# Mutating a minibinder against a Nocardia carrier domain-containing protein

The target is a carrier domain-containing protein from Nocardia.

Target sequence: MVQERIWGIVGQVCGAGYTEPAANFYELGGDSLLAGELMSALRKEFGVEVPMNLLFEAPDMGTFVNDAVLLVDSPRA

Starting binder: SPLTFEEIEELLKEADTEEEAEKIVDKAEKQIGEQEAKNPIEKQEKIAKDLNKLANLVAEAMIAKLERGKDKKEVIKMVDKLIAKLMKKLNQ

Every structure and outcome here is computed rather than measured, with each effect drawn from a comparison of predicted interfaces.

## Val79 to Gly

In helix 4 of the binder, Val79 rests against the target's Ser32 and Leu33. What happens when glycine takes its place?

The variant far outperforms the start in silico and becomes the running best. Gly79 only grazes Ser32, but binder Asn52 and Ala55 now reach target Met52, and binder Ile63 meets target Gly36. Binder Ile83 loses target Phe56. Removing bulk probably lets helix 3 settle closer to the target.

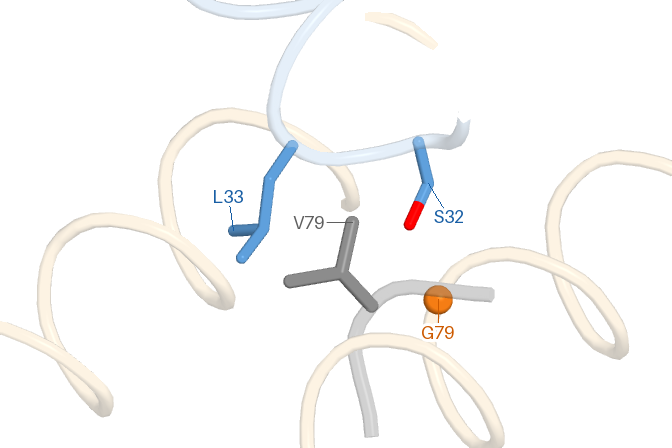
Val79 to Gly beside target Ser32 and Leu33, with the old side chain gray, the new one orange and target residues blue. In every panel, a dashed line is a polar contact in that particular model; the text counts only contacts that most of the models share.

## Glu60 to Gln

Binder Glu60, in helix 3, forms a salt bridge with target Arg43. How does neutral glutamine compare?

It is expected to give a stronger binder, and the mutation is carried forward. Gln60 trades the salt bridge for a hydrogen bond to the backbone of target Gly36. Binder Ile83 shifts from target Met52 back to Phe56, while binder Asn56 loses hydrogen bonds to the target backbone. An amide may be easier to tuck against this surface than a charge.

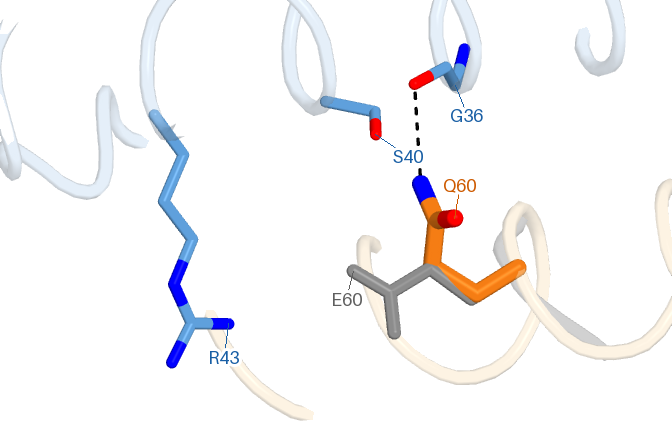
Glu60 to Gln, with target Gly36, Ser40 and Arg43.

## Ala55 to Met and Asn91 to Arg

Binder Ala55 (helix 3) touches target Met52, and binder Asn91 (helix 4) hydrogen-bonds to target Glu57. What do the longer methionine and arginine do?

Together they outperform the running best in silico, and both are kept. Met55 lies against Met52, Arg91 forms a salt bridge with Glu57, and binder Met87 moves from Met52 to Glu57. Fuller packing, charge pairing or both could be responsible.

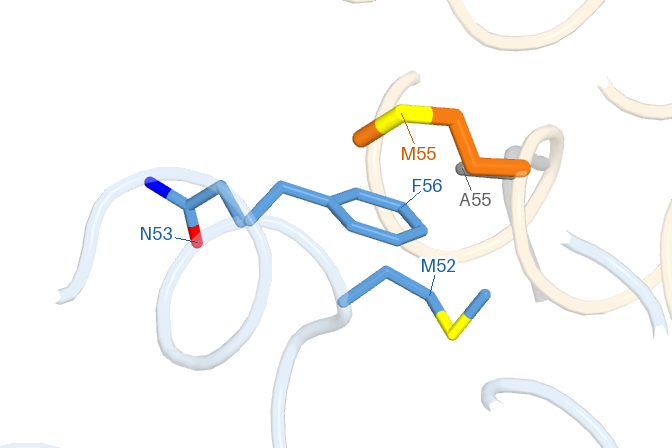
Ala55 to Met, with target Met52, Asn53 and Phe56.

## Asn52 to Tyr and Gly79 to Tyr

Binder Asn52, in helix 3, contacts target Pro51 and hydrogen-bonds to target Asn53 and the Met52 backbone. Binder Gly79 skims target Ser32. What if both become tyrosine?

This variant underperforms by a wide margin in silico and is dropped. It cannot be placed reliably on the target. Crowding at position 79 would fit the first step, but losing the asparagine may matter just as much.

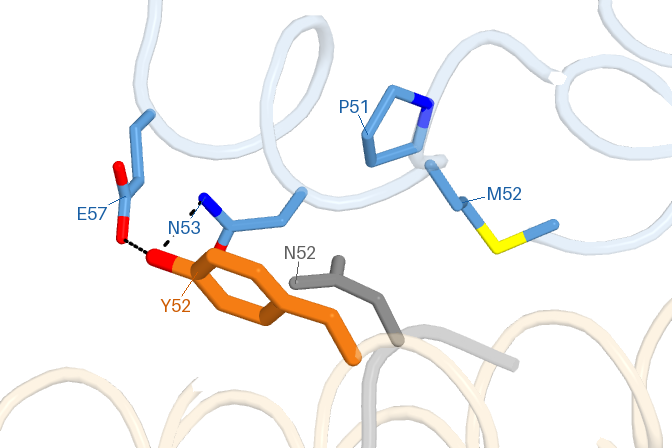
Asn52 to Tyr, with target Pro51, Met52, Asn53 and Glu57.

## Gln60 to Ile

In the running best, Gln60 hydrogen-bonds to target Ser40 and the Gly36 backbone. How does hydrophobic isoleucine fare here?

A much weaker binder is expected, so glutamine stays. Ile60 makes no lasting contact with the target, probably because its shorter, nonpolar side chain cannot form those bonds.

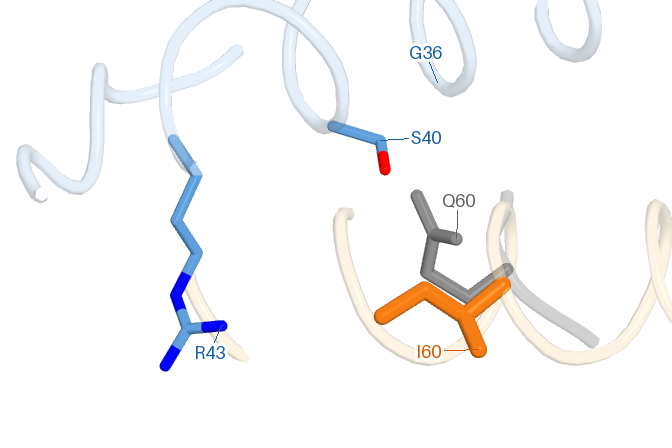
Gln60 to Ile, with target Gly36, Ser40 and Arg43.

## Met55 to Ser and Asn56 to Phe

The binder's helix 3 neighbours Met55 and Asn56 both lean on target Met52. What comes of shrinking one to serine and enlarging the other to phenylalanine?

The pair underperforms in silico and is set aside. Ser55 still touches Met52, and Phe56 spreads across target Met39, Ser40, Arg43 and Met52, while binder Met87 loses target Glu57. The ring's added contacts do not explain the decline, and neither mutation can be singled out.

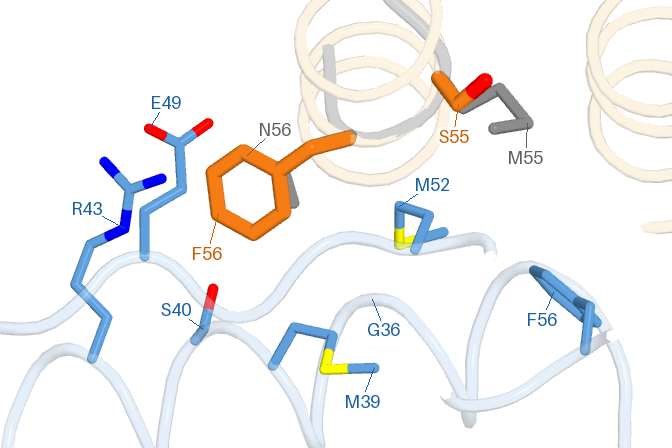
Asn56 to Phe and Met55 to Ser, with target residues including Met39, Ser40, Arg43 and Met52.

## Asp80 to Pro

Binder Asp80, in helix 4, hydrogen-bonds to target Ser32 through both side chain and backbone. What does proline change?

Predicted binding is far weaker, and Asp80 is retained. No dependable binding arrangement emerges. Proline removes the carboxylate and tends to distort helices, either of which could be the cause.

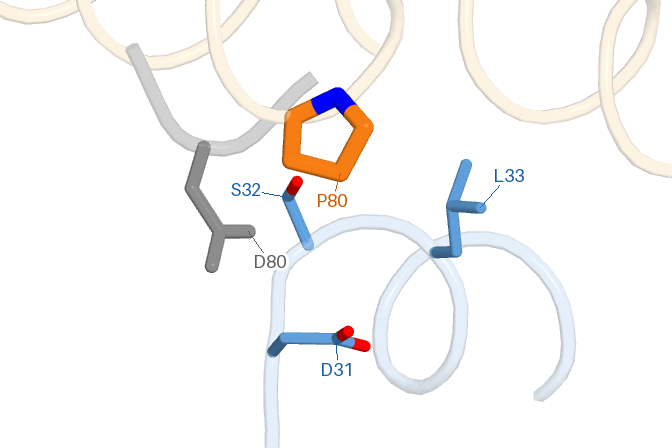
Asp80 to Pro, with target Asp31, Ser32 and Leu33.

## Asn52 to Thr

Can threonine, also small and polar, stand in for binder Asn52 against target Pro51, Met52 and Asn53?

In silico it underperforms heavily, leaving the running best unchanged. The binder's position becomes uncertain, which suggests that the hydrogen bonds here depend on the reach and geometry of asparagine's amide.

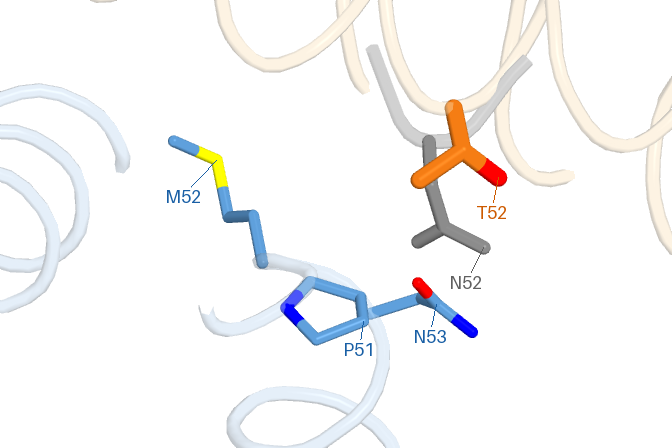
Asn52 to Thr, with target Pro51, Met52 and Asn53.

## Gln60 to Ser

Serine can also form hydrogen bonds. What happens when it replaces binder Gln60, the partner of target Gly36 and Ser40?

The result is expected to be a much weaker binder and is discarded. Ser60 holds no steady contact, and binder Ile63 loses Gly36. New contacts appear, from binder Asn56 to target Glu49 and from binder Met62 to target Ser32 and Leu33, but do not compensate. Serine is probably too short.

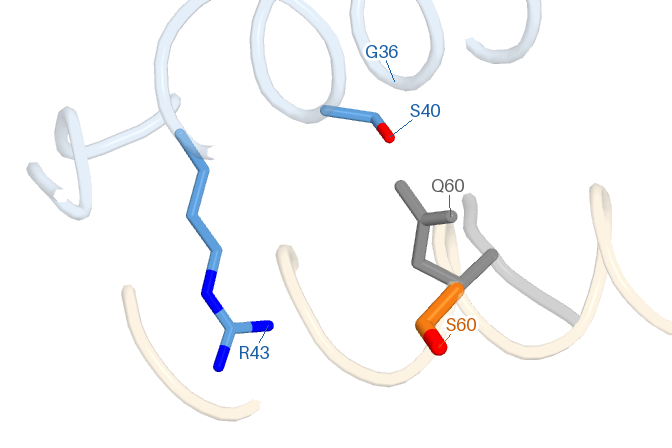
Gln60 to Ser, with target Gly36, Ser40 and Arg43.

## Val75 to Asp

Binder Val75, in helix 4, sits against target Leu33. How does aspartate do there?

It falls far below the running best in silico, so valine remains. Asp75 has no stable hold on the target, binder Lys72 loses Leu33, and binder Gln60 loses its bond to target Ser40. A charge is likely a poor neighbour for leucine's hydrocarbon side chain.

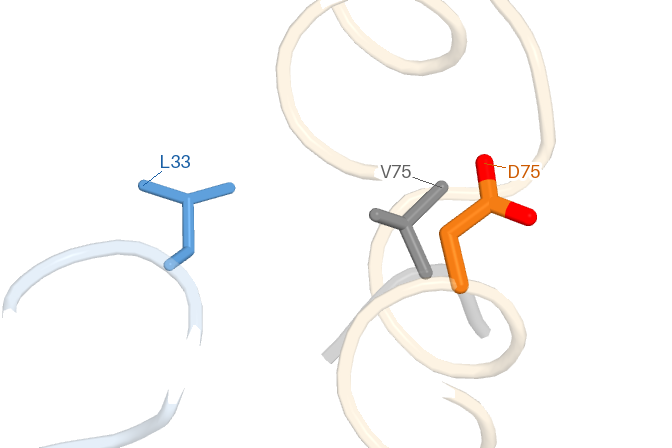
Val75 to Asp, with target Leu33.

## Gln60 to Glu

Binder Gln60 bonds to target Gly36 and Ser40. With Met55 and Arg91 now in the binder, how does a return to glutamate compare?

It underperforms in silico and is not adopted, though the drop is smaller than with isoleucine or serine. The salt bridge to target Arg43 returns, and binder Asn56 bonds to target Glu49. Position 60 seems to favor a long polar side chain, preferably neutral.

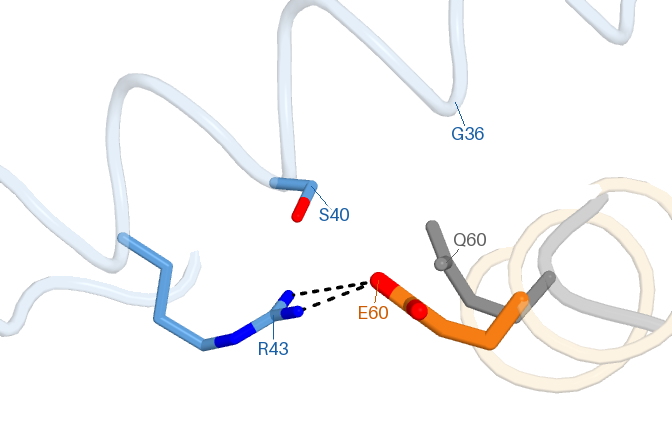
Gln60 to Glu, with target Gly36, Ser40 and Arg43.

## Ile63 to Lys

From helix 3, binder Ile63 covers target Leu33, Gly36 and Glu37. What does a lysine do beside that glutamate?

Expected binding weakens sharply, and isoleucine is kept. Lys63 forms a salt bridge with Glu37 but gives up Leu33 and Gly36. Binder Gln60 also loses its hydrogen bonds, and binder Lys72 leaves Leu33. Close nonpolar packing appears to be worth more here than a charge pair.

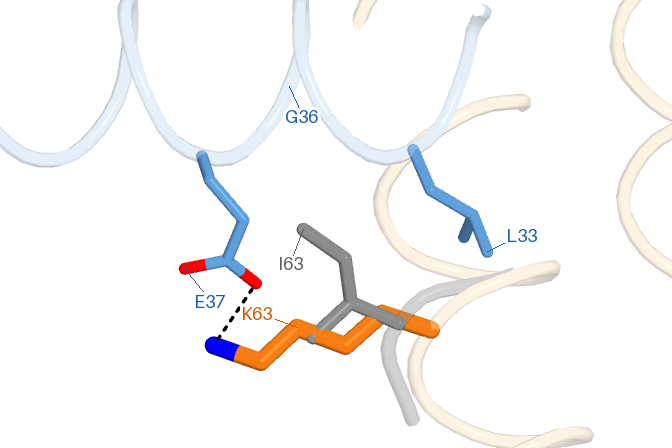
Ile63 to Lys, with target Leu33, Gly36 and Glu37.

## Asp80 to Ser and Arg91 to Lys

Binder Asp80 bonds to target Ser32, while binder Arg91 pairs with target Glu57. Can serine and lysine fill those roles?

This step underperforms badly in silico and is not carried forward. The complex has no convincing geometry. Since lysine preserves the positive charge, losing Asp80 is the likelier cause, though the step does not separate them.

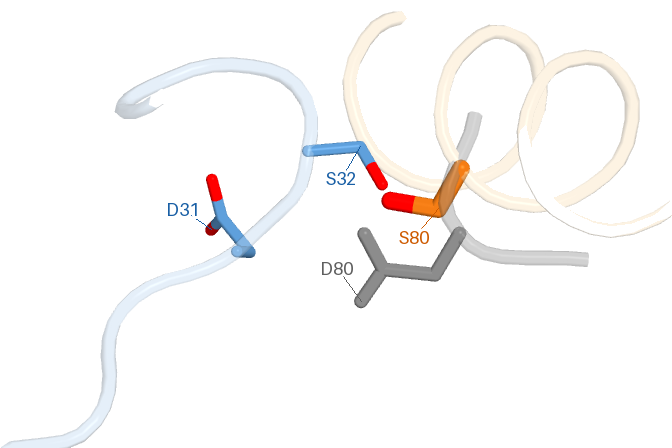
Asp80 to Ser, with target Asp31 and Ser32.

## Asn56 to Val and Asp80 to Asn

Binder Asn56 touches target Met52, and binder Asp80 holds target Ser32. What follows from changing them to valine and asparagine?

A far weaker binder is predicted, and neither mutation stays. Again there is no trustworthy placement. Ser32 may prefer a carboxylate, or branched valine may sit poorly in helix 3.

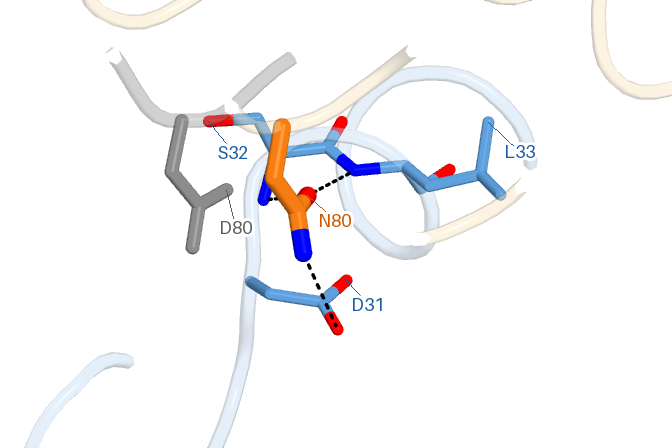
Asp80 to Asn, with target Asp31, Ser32 and Leu33.

## Ala59 to Gln

Binder Ala59, in helix 3, just brushes target Ser32, Gly36 and Met52. What does glutamine's extra length bring?

The variant greatly underperforms in silico, so alanine stays. Gln59 presses on Gly36 and Met52, and binder Met62 gains target Leu33, but binder Gln60 loses its hydrogen bonds and binder Ile63 loses Gly36. The added bulk probably props its neighbours away from the target.

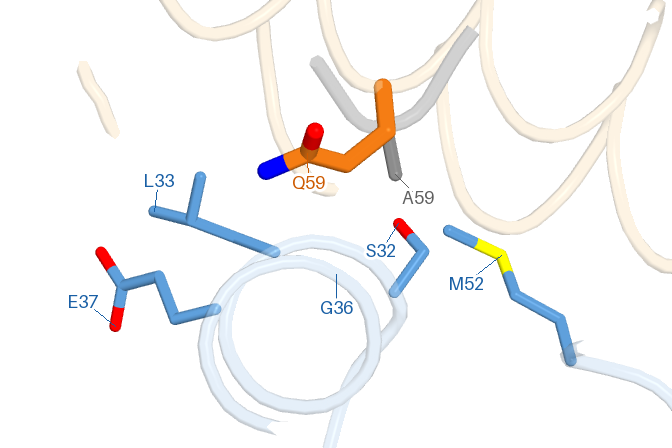
Ala59 to Gln, with target Ser32, Leu33, Gly36, Glu37 and Met52.

## Met55 to His and Arg91 to His

Binder Met55 lies on target Met52, and binder Arg91 pairs with target Glu57. How does histidine at both positions fare?

It is expected to make a much weaker binder, so the running best stands. With no reliable docking, contacts offer no explanation. Histidine is more polar than methionine and usually uncharged, so either interaction could suffer.

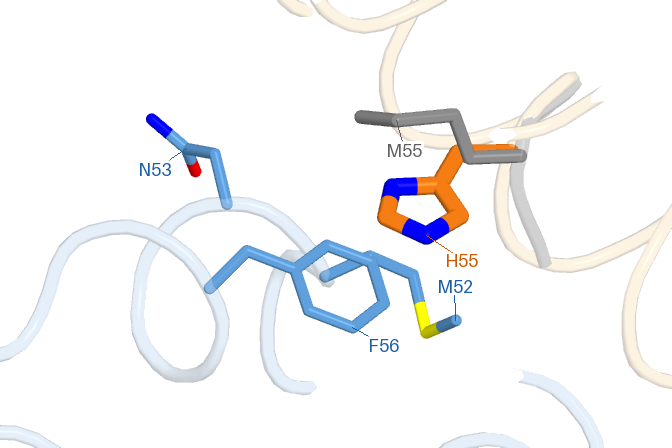
Met55 to His, laid onto the earlier design's pose, with target Met52, Asn53 and Phe56.

## Leu90 to Val

Binder Leu90, in helix 4, rests on target Asn53. Does the smaller valine make a difference?

Valine underperforms in silico and is not kept. It still touches Asn53, so the contacts leave this unexplained, although valine's lower preference for helices may contribute.

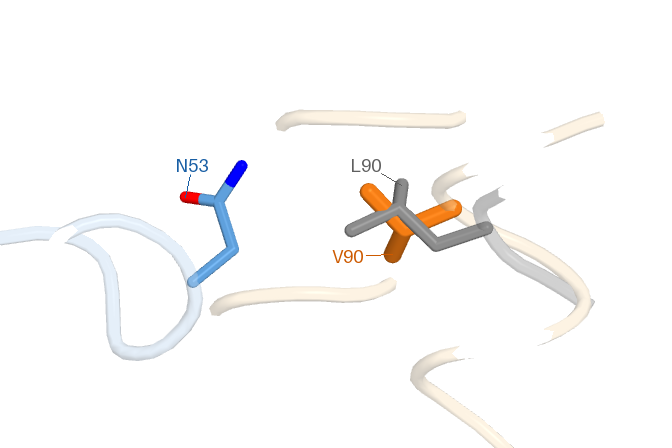
Leu90 to Val, with target Asn53.

## What this target wants from a binder

The best design overall combines Val79 to Gly, Glu60 to Gln, Ala55 to Met and Asn91 to Arg. It far outperforms the start in silico, and its interface is predicted with confidence.

Final binder: SPLTFEEIEELLKEADTEEEAEKIVDKAEKQIGEQEAKNPIEKQEKIAKDLNKLMNLVAQAMIAKLERGKDKKEVIKMGDKLIAKLMKKLRQ

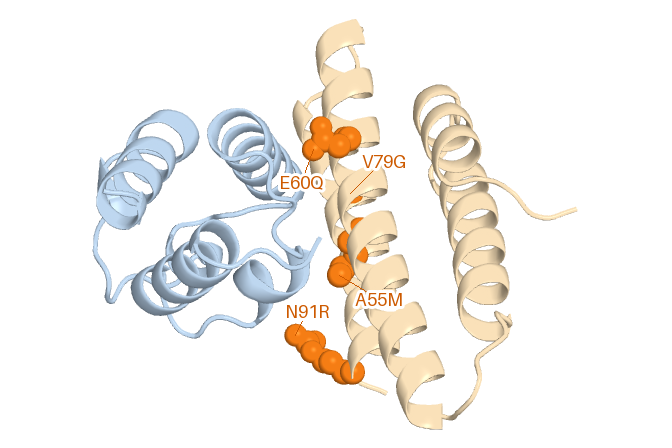
The whole final complex, with the target pale blue, the binder pale orange and side chains that differ from the start as orange spheres.

The predictions favor a close fit against the target helix bearing Ser32, Leu33 and Gly36. On the binder, that means small residues at 59 and 79, with nonpolar Ile63 and Val75 covering target Leu33.

They also favor particular polar side chains on the binder: Asn52 for the target's Pro51 to Asn53 stretch, Gln60 for target Gly36 and Ser40, and probably Asp80 for target Ser32. Binder Met55 on target Met52 and binder Arg91 beside target Glu57 are supported as a pair, and leucine is preferred to valine at binder position 90.

The changes to avoid in the binder are bulk at 59 or 79, charge at 63 or 75, a short or nonpolar residue at 60, threonine at 52 and proline at 80. A salt bridge is not favored when it displaces the packing and hydrogen bonds around target Gly36.